Scientist: The binder covers a patch of helices and loops, partly hydrophobic and partly charged, on a SpoIIAA-like protein from Cytophagales.

The target sequence is: MADVTVFKQPYCEIVERENGVLYAKWMGFLKPDEVRAGCAFMTDLIKEKSYKVHLSDHRDLKVLSKDVQDYLVLEWFPEVESIGMVKVAALVSPDVFAKATVEKVNNEAKVGFLSITTFGNEEDCLNWLLN

The starting minibinder, 65 residues long, is: DEDDEDLEGLTPEQRRRRERRRPEYREARRLLGDPALMRKIERALDKMPEEAAEARLAENLAYLQ

Structure prediction before any mutation:
Amino acid sequence: MADVTVFKQPYCEIVERENGVLYAKWMGFLKPDEVRAGCAFMTDLIKEKSYKVHLSDHRDLKVLSKDVQDYLVLEWFPEVESIGMVKVAALVSPDVFAKATVEKVNNEAKVGFLSITTFGNEEDCLNWLLN
Amino acid sequence: DEDDEDLEGLTPEQRRRRERRRPEYREARRLLGDPALMRKIERALDKMPEEAAEARLAENLAYLQ
């Protein structure tokens, strides 16, 4: 089984990884509609294929606006938890604004059992997600 | 002044950089709505080369406005 790119936009690329990880890369300054589009697409995949672990690659991500932060904290993370997601690894952005706003979201997400953890490189993300 | 409370431990050059950026830092803090978050950002910018820190601040501030 090879990796399959299933969503490709200037702001987001989603890949079904051969190893069973649902991967998304977020790029640039995201508009709320762009986040909702990529996240809604992933929600449908999680429901359809029962993905349990997600890698969110933020290496090209810039600051998250307040509206995007609120959507993730209050709506999307609770939703994906409710349909079976158990681990999300965030691959850290080198941009200090992006890093800080993502850390805020991850700390404030309204989830009970879903584990959201940040790592500095992809290998650490994958090791945590798959073990 | 809340913006100035973390000046302890900075080199004279880092303090001058903070002073030059003070209007942008106040605006970013206002737009982010979280002073503690902004203090973490300021500390991270202090550790970067000046050109890189200026570019990051200008780009993100323009977006936040």

How do they meet?

Colleague: The binder's second helix lies against target Val96, Phe97 and Ala100. Its third reaches target Phe29, Val63 and the charged Lys62 and Asp95. All structures and outcomes here are computed, with no measured affinities behind them. Each variant is compared with the reference, the best design so far.

Scientist: Would you expect changing binder Arg56 to Met to destabilise the complex?

Colleague: Yes, it is likely destabilised. Arg56, in the third helix, forms a salt bridge with target Asp95, though it also sits near the like-charged Lys62. Methionine removes both charge interactions, and no reliable binding position emerges.

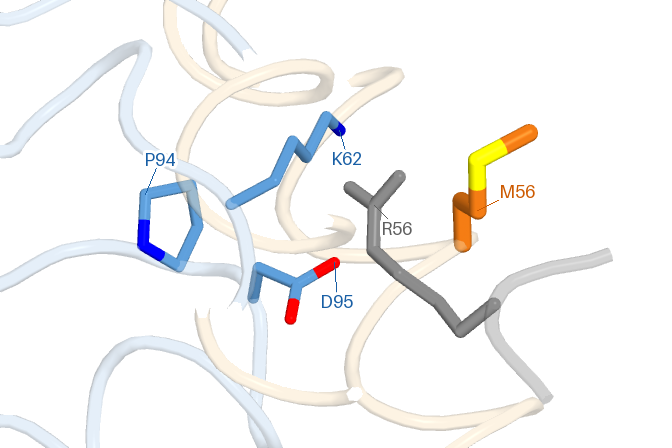
Binder Arg56 (gray) to Met (orange), with target Lys62, Pro94 and Asp95 (blue). Each close-up shows one of several predicted models, with close polar atoms joined by dashes; the discussion ignores those that don't recur across predictions.

Scientist: In which direction does binder Glu59 to Ile push binding?

Colleague: Downward, by prediction. Glu59, also in the third helix, rests on target Phe29 and pairs with Lys62. Isoleucine might suit the ring but cannot make the salt bridge, and the fit becomes uncertain.

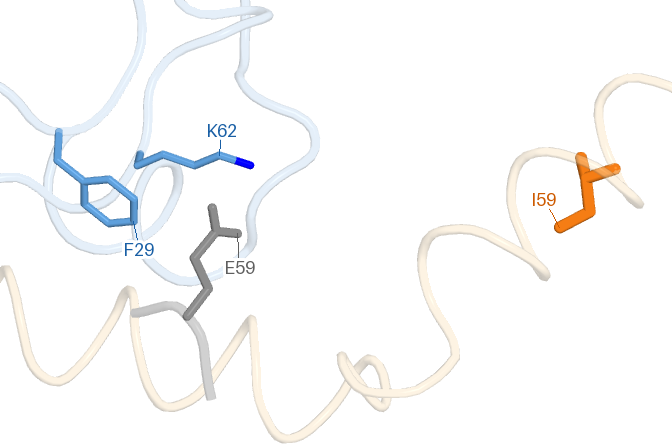
Glu59 to Ile, with target Phe29 and Lys62.

Scientist: True or false: Glu59 to Met would cost the binder some binding.

Colleague: True, a loss is predicted. Methionine is more flexible than isoleucine but equally uncharged. Removing the acid near target Asp95 apparently does not repay losing the Lys62 pairing.

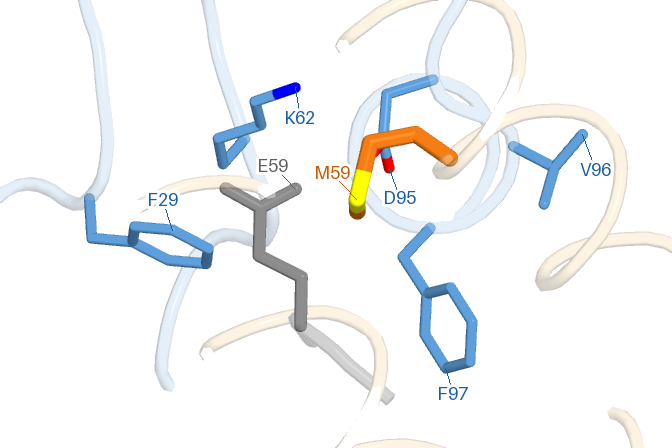
Glu59 to Met, with target Phe29, Lys62 and Asp95.

Scientist: Should binder Ile41 to Asp destabilise the complex?

Colleague: Yes, it likely does. From the second helix, Ile41 touches target Val96, Phe97 and Ala100. Burying a charge against those nonpolar groups is probably costly, and the binder finds no convincing placement.

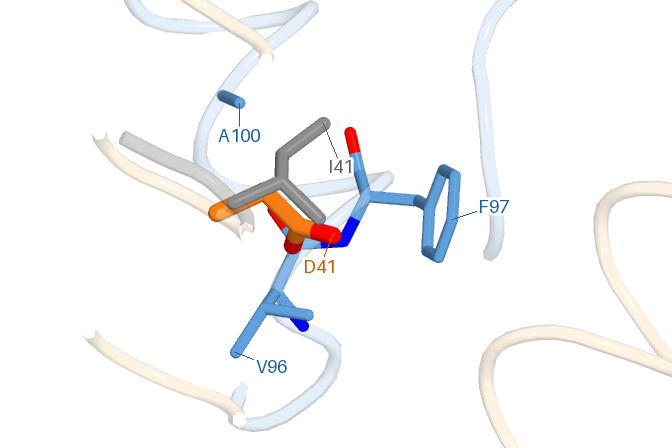
Ile41 to Asp, with target Val96, Phe97 and Ala100.

Scientist: Which way does binding go with binder Ile41 to Leu, Leu57 to Arg and Glu59 to Val together?

Colleague: Down, in the prediction. The first reshapes a hydrophobic contact, the second puts a charge where leucine meets target Phe97, and the third removes the bridge to Lys62. Their separate effects are unknown.

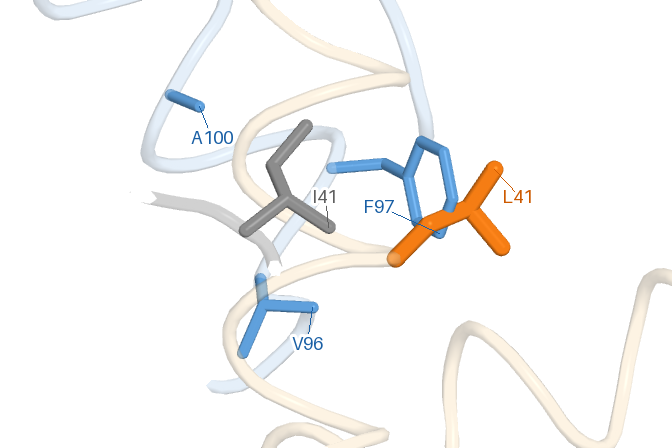
Ile41 to Leu, with target Val96, Phe97 and Ala100.

Scientist: True or false: binder Leu64 to Asn costs binding.

Colleague: True, binding is expected to fall. Leu64, near the end of the third helix, lies against target Val63. A small polar amide probably covers that valine poorly, and the docking becomes doubtful.

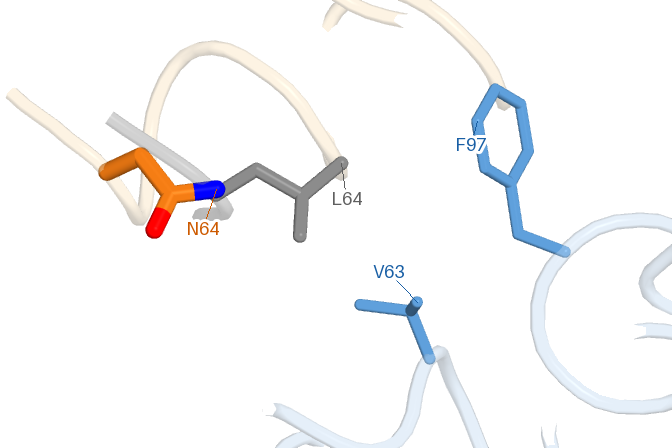
Leu64 to Asn, with target Val63 and Phe97.

Scientist: Would binder Asp34 to Arg make the complex less stable?

Colleague: Yes, that is the prediction. Asp34 sits in the loop before the second helix and only grazes target Lys104. Reversing its charge may repel that lysine, though so faint a contact is thin evidence.

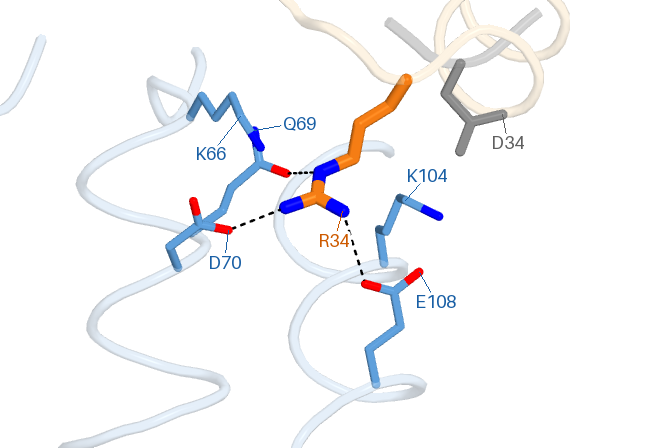
Asp34 to Arg, with target Lys66, Lys104 and Glu108.

Scientist: Where do binder Leu37 to Ile, Asn60 to Leu and Leu64 to Met push binding?

Colleague: Downward, as modelled. The two leucines touch target Ala100 and Val63, respectively. Asn60 hydrogen-bonds to target Asp95 and the Val63 backbone, which a leucine side chain cannot do. That is a plausible cause, but it is not isolated.

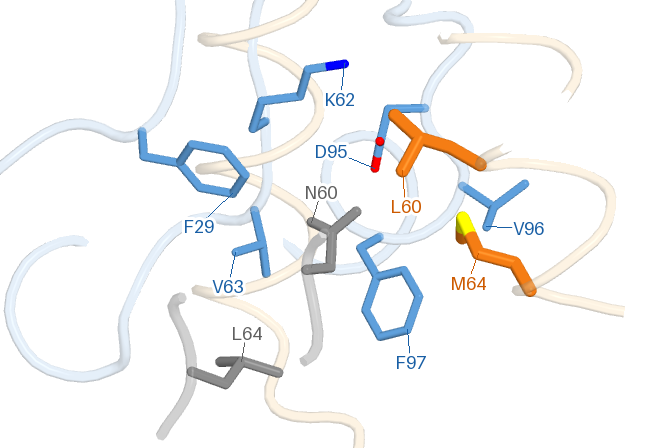
Asn60 to Leu and Leu64 to Met, with target Val63, Asp95 and Phe97.

Scientist: True or false: binder Leu57 to Gln gives up some binding.

Colleague: True, according to the prediction. Leu57 extends from the third helix onto target Phe97. Polar glutamine is probably a poorer partner for that ring, and no dependable arrangement appears.

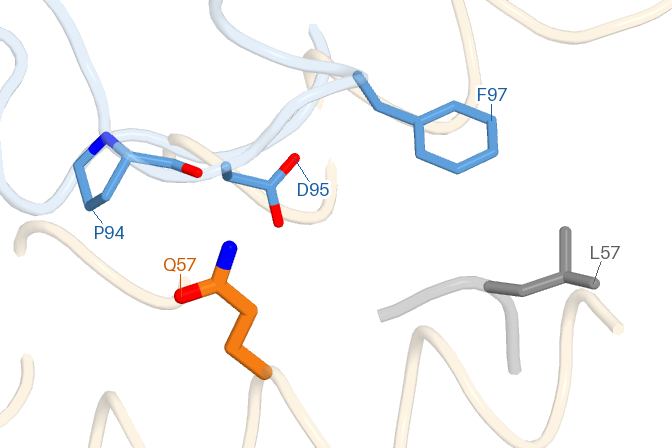
Leu57 to Gln, with target Pro94, Asp95 and Phe97.

Scientist: Would you expect binder Glu59 to Ser to destabilise the complex?

Colleague: Yes, stability likely drops. Serine is short and neutral, with little to offer target Phe29 or Lys62. Polarity alone does not seem to replace the long acidic side chain.

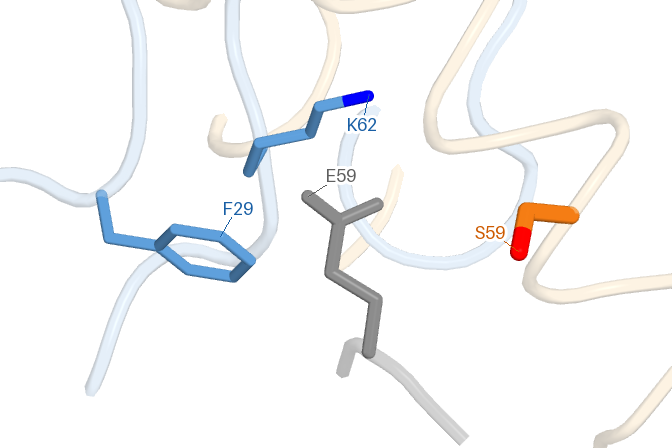
Glu59 to Ser, with target Phe29 and Lys62.

Scientist: In which direction do binder Arg56 to Asn, Asn60 to Leu and Tyr63 to Phe move binding?

Colleague: The predicted direction is down. Together they remove the salt bridge to target Asp95, the hydrogen bonds of binder Asn60, and the tyrosine's hydrogen bond to the target Leu30 backbone. No single change can be blamed.

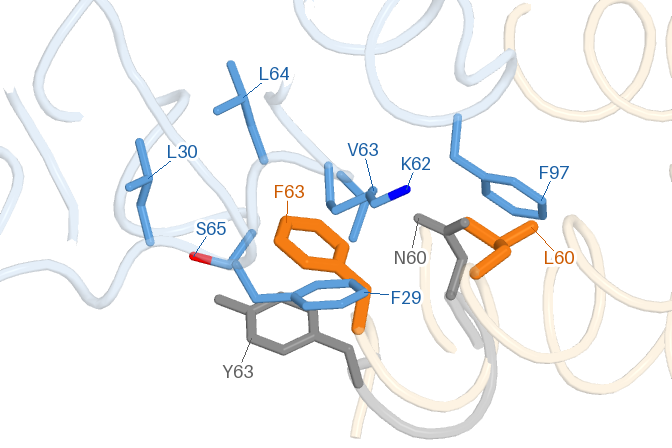
Tyr63 to Phe and Asn60 to Leu, with target Phe29, Leu30 and Val63.

Scientist: True or false: binder Leu32 to Glu, Ile41 to Val and Leu64 to Phe cost binding.

Colleague: True, the computed binding is weaker. Leu32, in the first helix, only brushes target Val63, Thr101 and Lys104. Valine offers less bulk to the patch around target Phe97, while phenylalanine may crowd Val63. Any of the three could contribute.

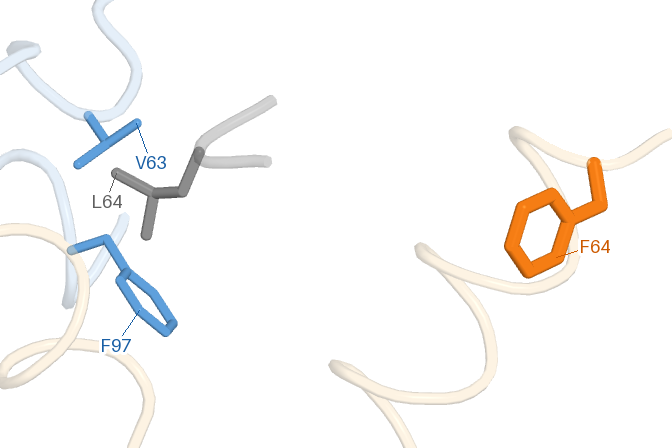
Leu64 to Phe, with target Val63 and Phe97.

Scientist: Would binder Tyr63 to Phe alone destabilise the complex?

Colleague: No, it is likely stabilised by a large margin, and this variant becomes the reference. The ring, in the third helix, loses its hydrogen bond to target Leu30 but still meets Phe29, Val63 and Ser65. Binder Asn60 also gains contact with target Phe29. Perhaps the ring settles better without its hydroxyl, although the contacts hardly explain so large a gain.

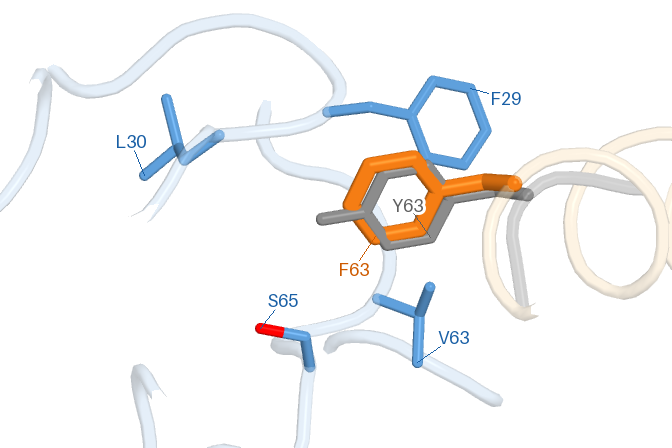
Tyr63 to Phe, with target Phe29, Leu30, Val63 and Ser65.

Scientist: Which way do binder Ala36 to Glu, Lys47 to Glu and Arg56 to Met push binding?

Colleague: Sharply downward, by prediction. The first two, in the second helix, have no lasting contact with the target but make the binder more negative. Arg56, which in this reference also touches target Phe97, gives up its bridge to Asp95. The combination has no clear binding position.

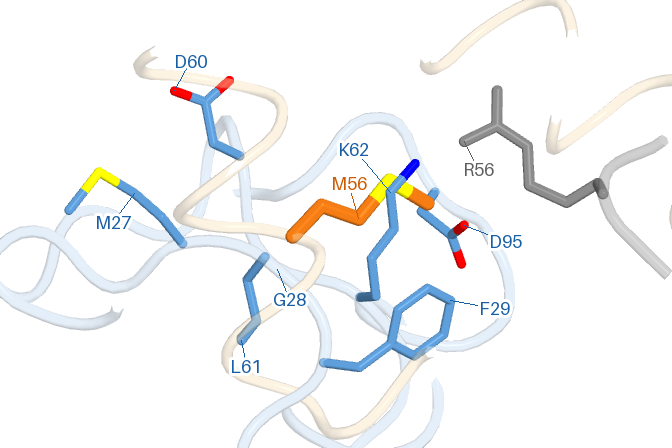
Arg56 to Met, with target Phe29, Lys62 and Asp95.

Scientist: True or false: Arg56 to Met by itself costs this reference some binding.

Colleague: True, and the predicted loss is large, even without the two glutamates. In this setting, methionine apparently cannot make up for arginine's contacts with target Asp95 and Phe97.

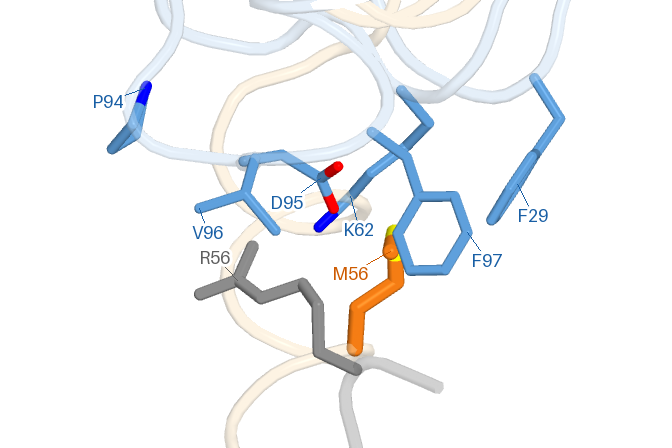
Arg56 to Met, with target Lys62, Asp95, Val96 and Phe97.

Scientist: Should binder Ile41 to Glu, Glu59 to Ile and Leu64 to Lys destabilise the complex?

Colleague: Yes, it is likely much less stable. Charges replace the hydrophobic groups facing target Phe97, Ala100 and Val63, while the acid paired with Lys62 turns hydrophobic. All three look mismatched, though their shares cannot be separated.

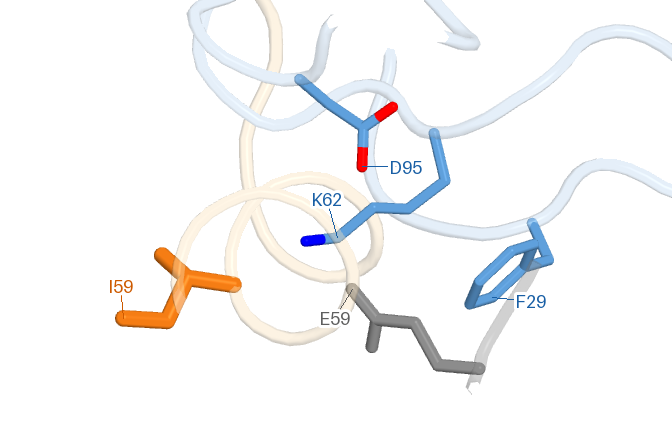
Glu59 to Ile, with target Phe29, Lys62 and Asp95.

Scientist: In which direction do binder Pro35 to Lys, Glu42 to Met and Arg56 to Met push binding?

Colleague: Strongly upward, by prediction, making this the new reference. Met56 lies across target Asp95, Val96 and Phe97, giving up the salt bridge but also the like-charge encounter with Lys62. Positions 35 and 42, in the binder's second helix, make no stable target contact before or after. Yet Met56 alone does much worse, so one or both must matter. They may alter how that helix sits, but the contacts do not show how.

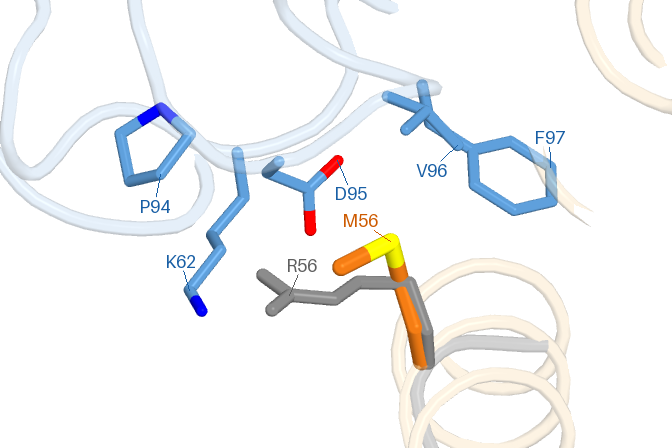
Arg56 to Met, with target Lys62, Asp95, Val96 and Phe97.

Scientist: True or false: binder Leu37 to Met, Ile41 to Lys and Met56 to Ser cost binding.

Colleague: True, a steep loss is expected. Leu37 touches target Ala100, Thr101 and Lys104 in the reference, and methionine alters that shape. Lysine brings a charge to target Phe97 and Ala100, and serine is probably too short to span Asp95 to Phe97. Which matters most is unresolved.

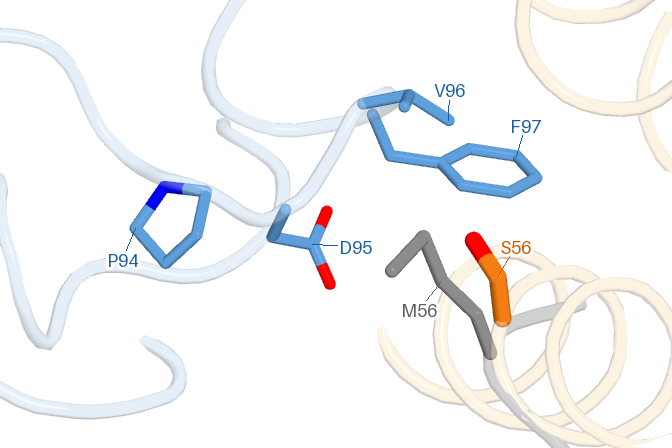
Met56 to Ser, with target Asp95, Val96 and Phe97.

Scientist: Would you expect binder Leu57 to Tyr to destabilise the complex?

Colleague: Yes, it is likely destabilised severely. Tyrosine could in principle stack on target Phe97, but the binder no longer docks convincingly. Along with the glutamine result, this suggests a site suited to leucine's size and nonpolar character.

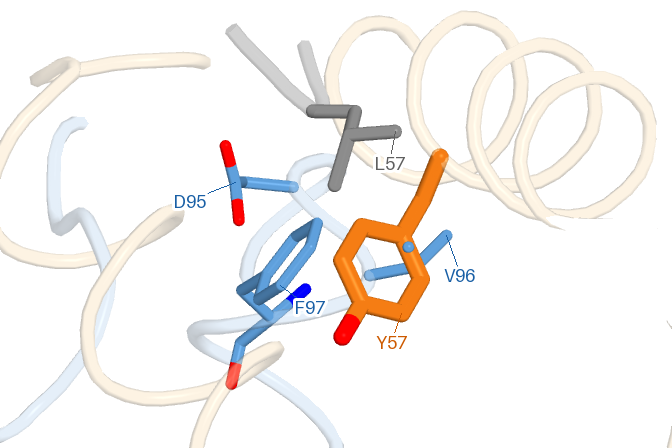
Leu57 to Tyr, with target Asp95, Val96 and Phe97.

Scientist: Which design comes out best overall?

Colleague: The one carrying Pro35 to Lys, Glu42 to Met, Arg56 to Met and Tyr63 to Phe. It is predicted to bind far better than the start, with a confidently modelled interface.

Its sequence is: DEDDEDLEGLTPEQRRRRERRRPEYREARRLLGDKALMRKIMRALDKMPEEAAEAMLAENLAFLQ

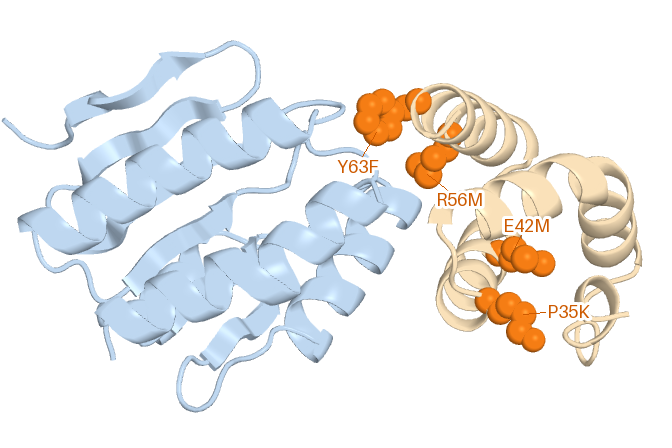
The whole final complex, with the target pale blue, the binder pale orange and changed side chains as orange spheres.

Scientist: So what does this target want from a binder?

Colleague: The predictions favor hydrophobic cover over target Val96, Phe97 and Ala100, supplied by binder Leu37, Met38, Ile41, Ala44, Leu45, Met56 and Leu57. At the neighbouring patch, they favor binder Phe63 against target Phe29 and Val63, with binder Leu64 alongside.

Polar partners complete the modelled interface. Binder Glu59 pairs with target Lys62, and binder Asn60 hydrogen-bonds to target Asp95 and the Val63 backbone. Binder Asp34 and Lys40 form salt bridges with target Lys104 and Glu103, respectively.

The predictions argue against a charge at binder position 41, polar or bulkier residues at 57, a small polar residue at 64, removing the acid at 59 and reversing the charge at 34. They favor methionine at binder position 56 only alongside Lys35 and Met42, so judge that change together with its partners away from the interface.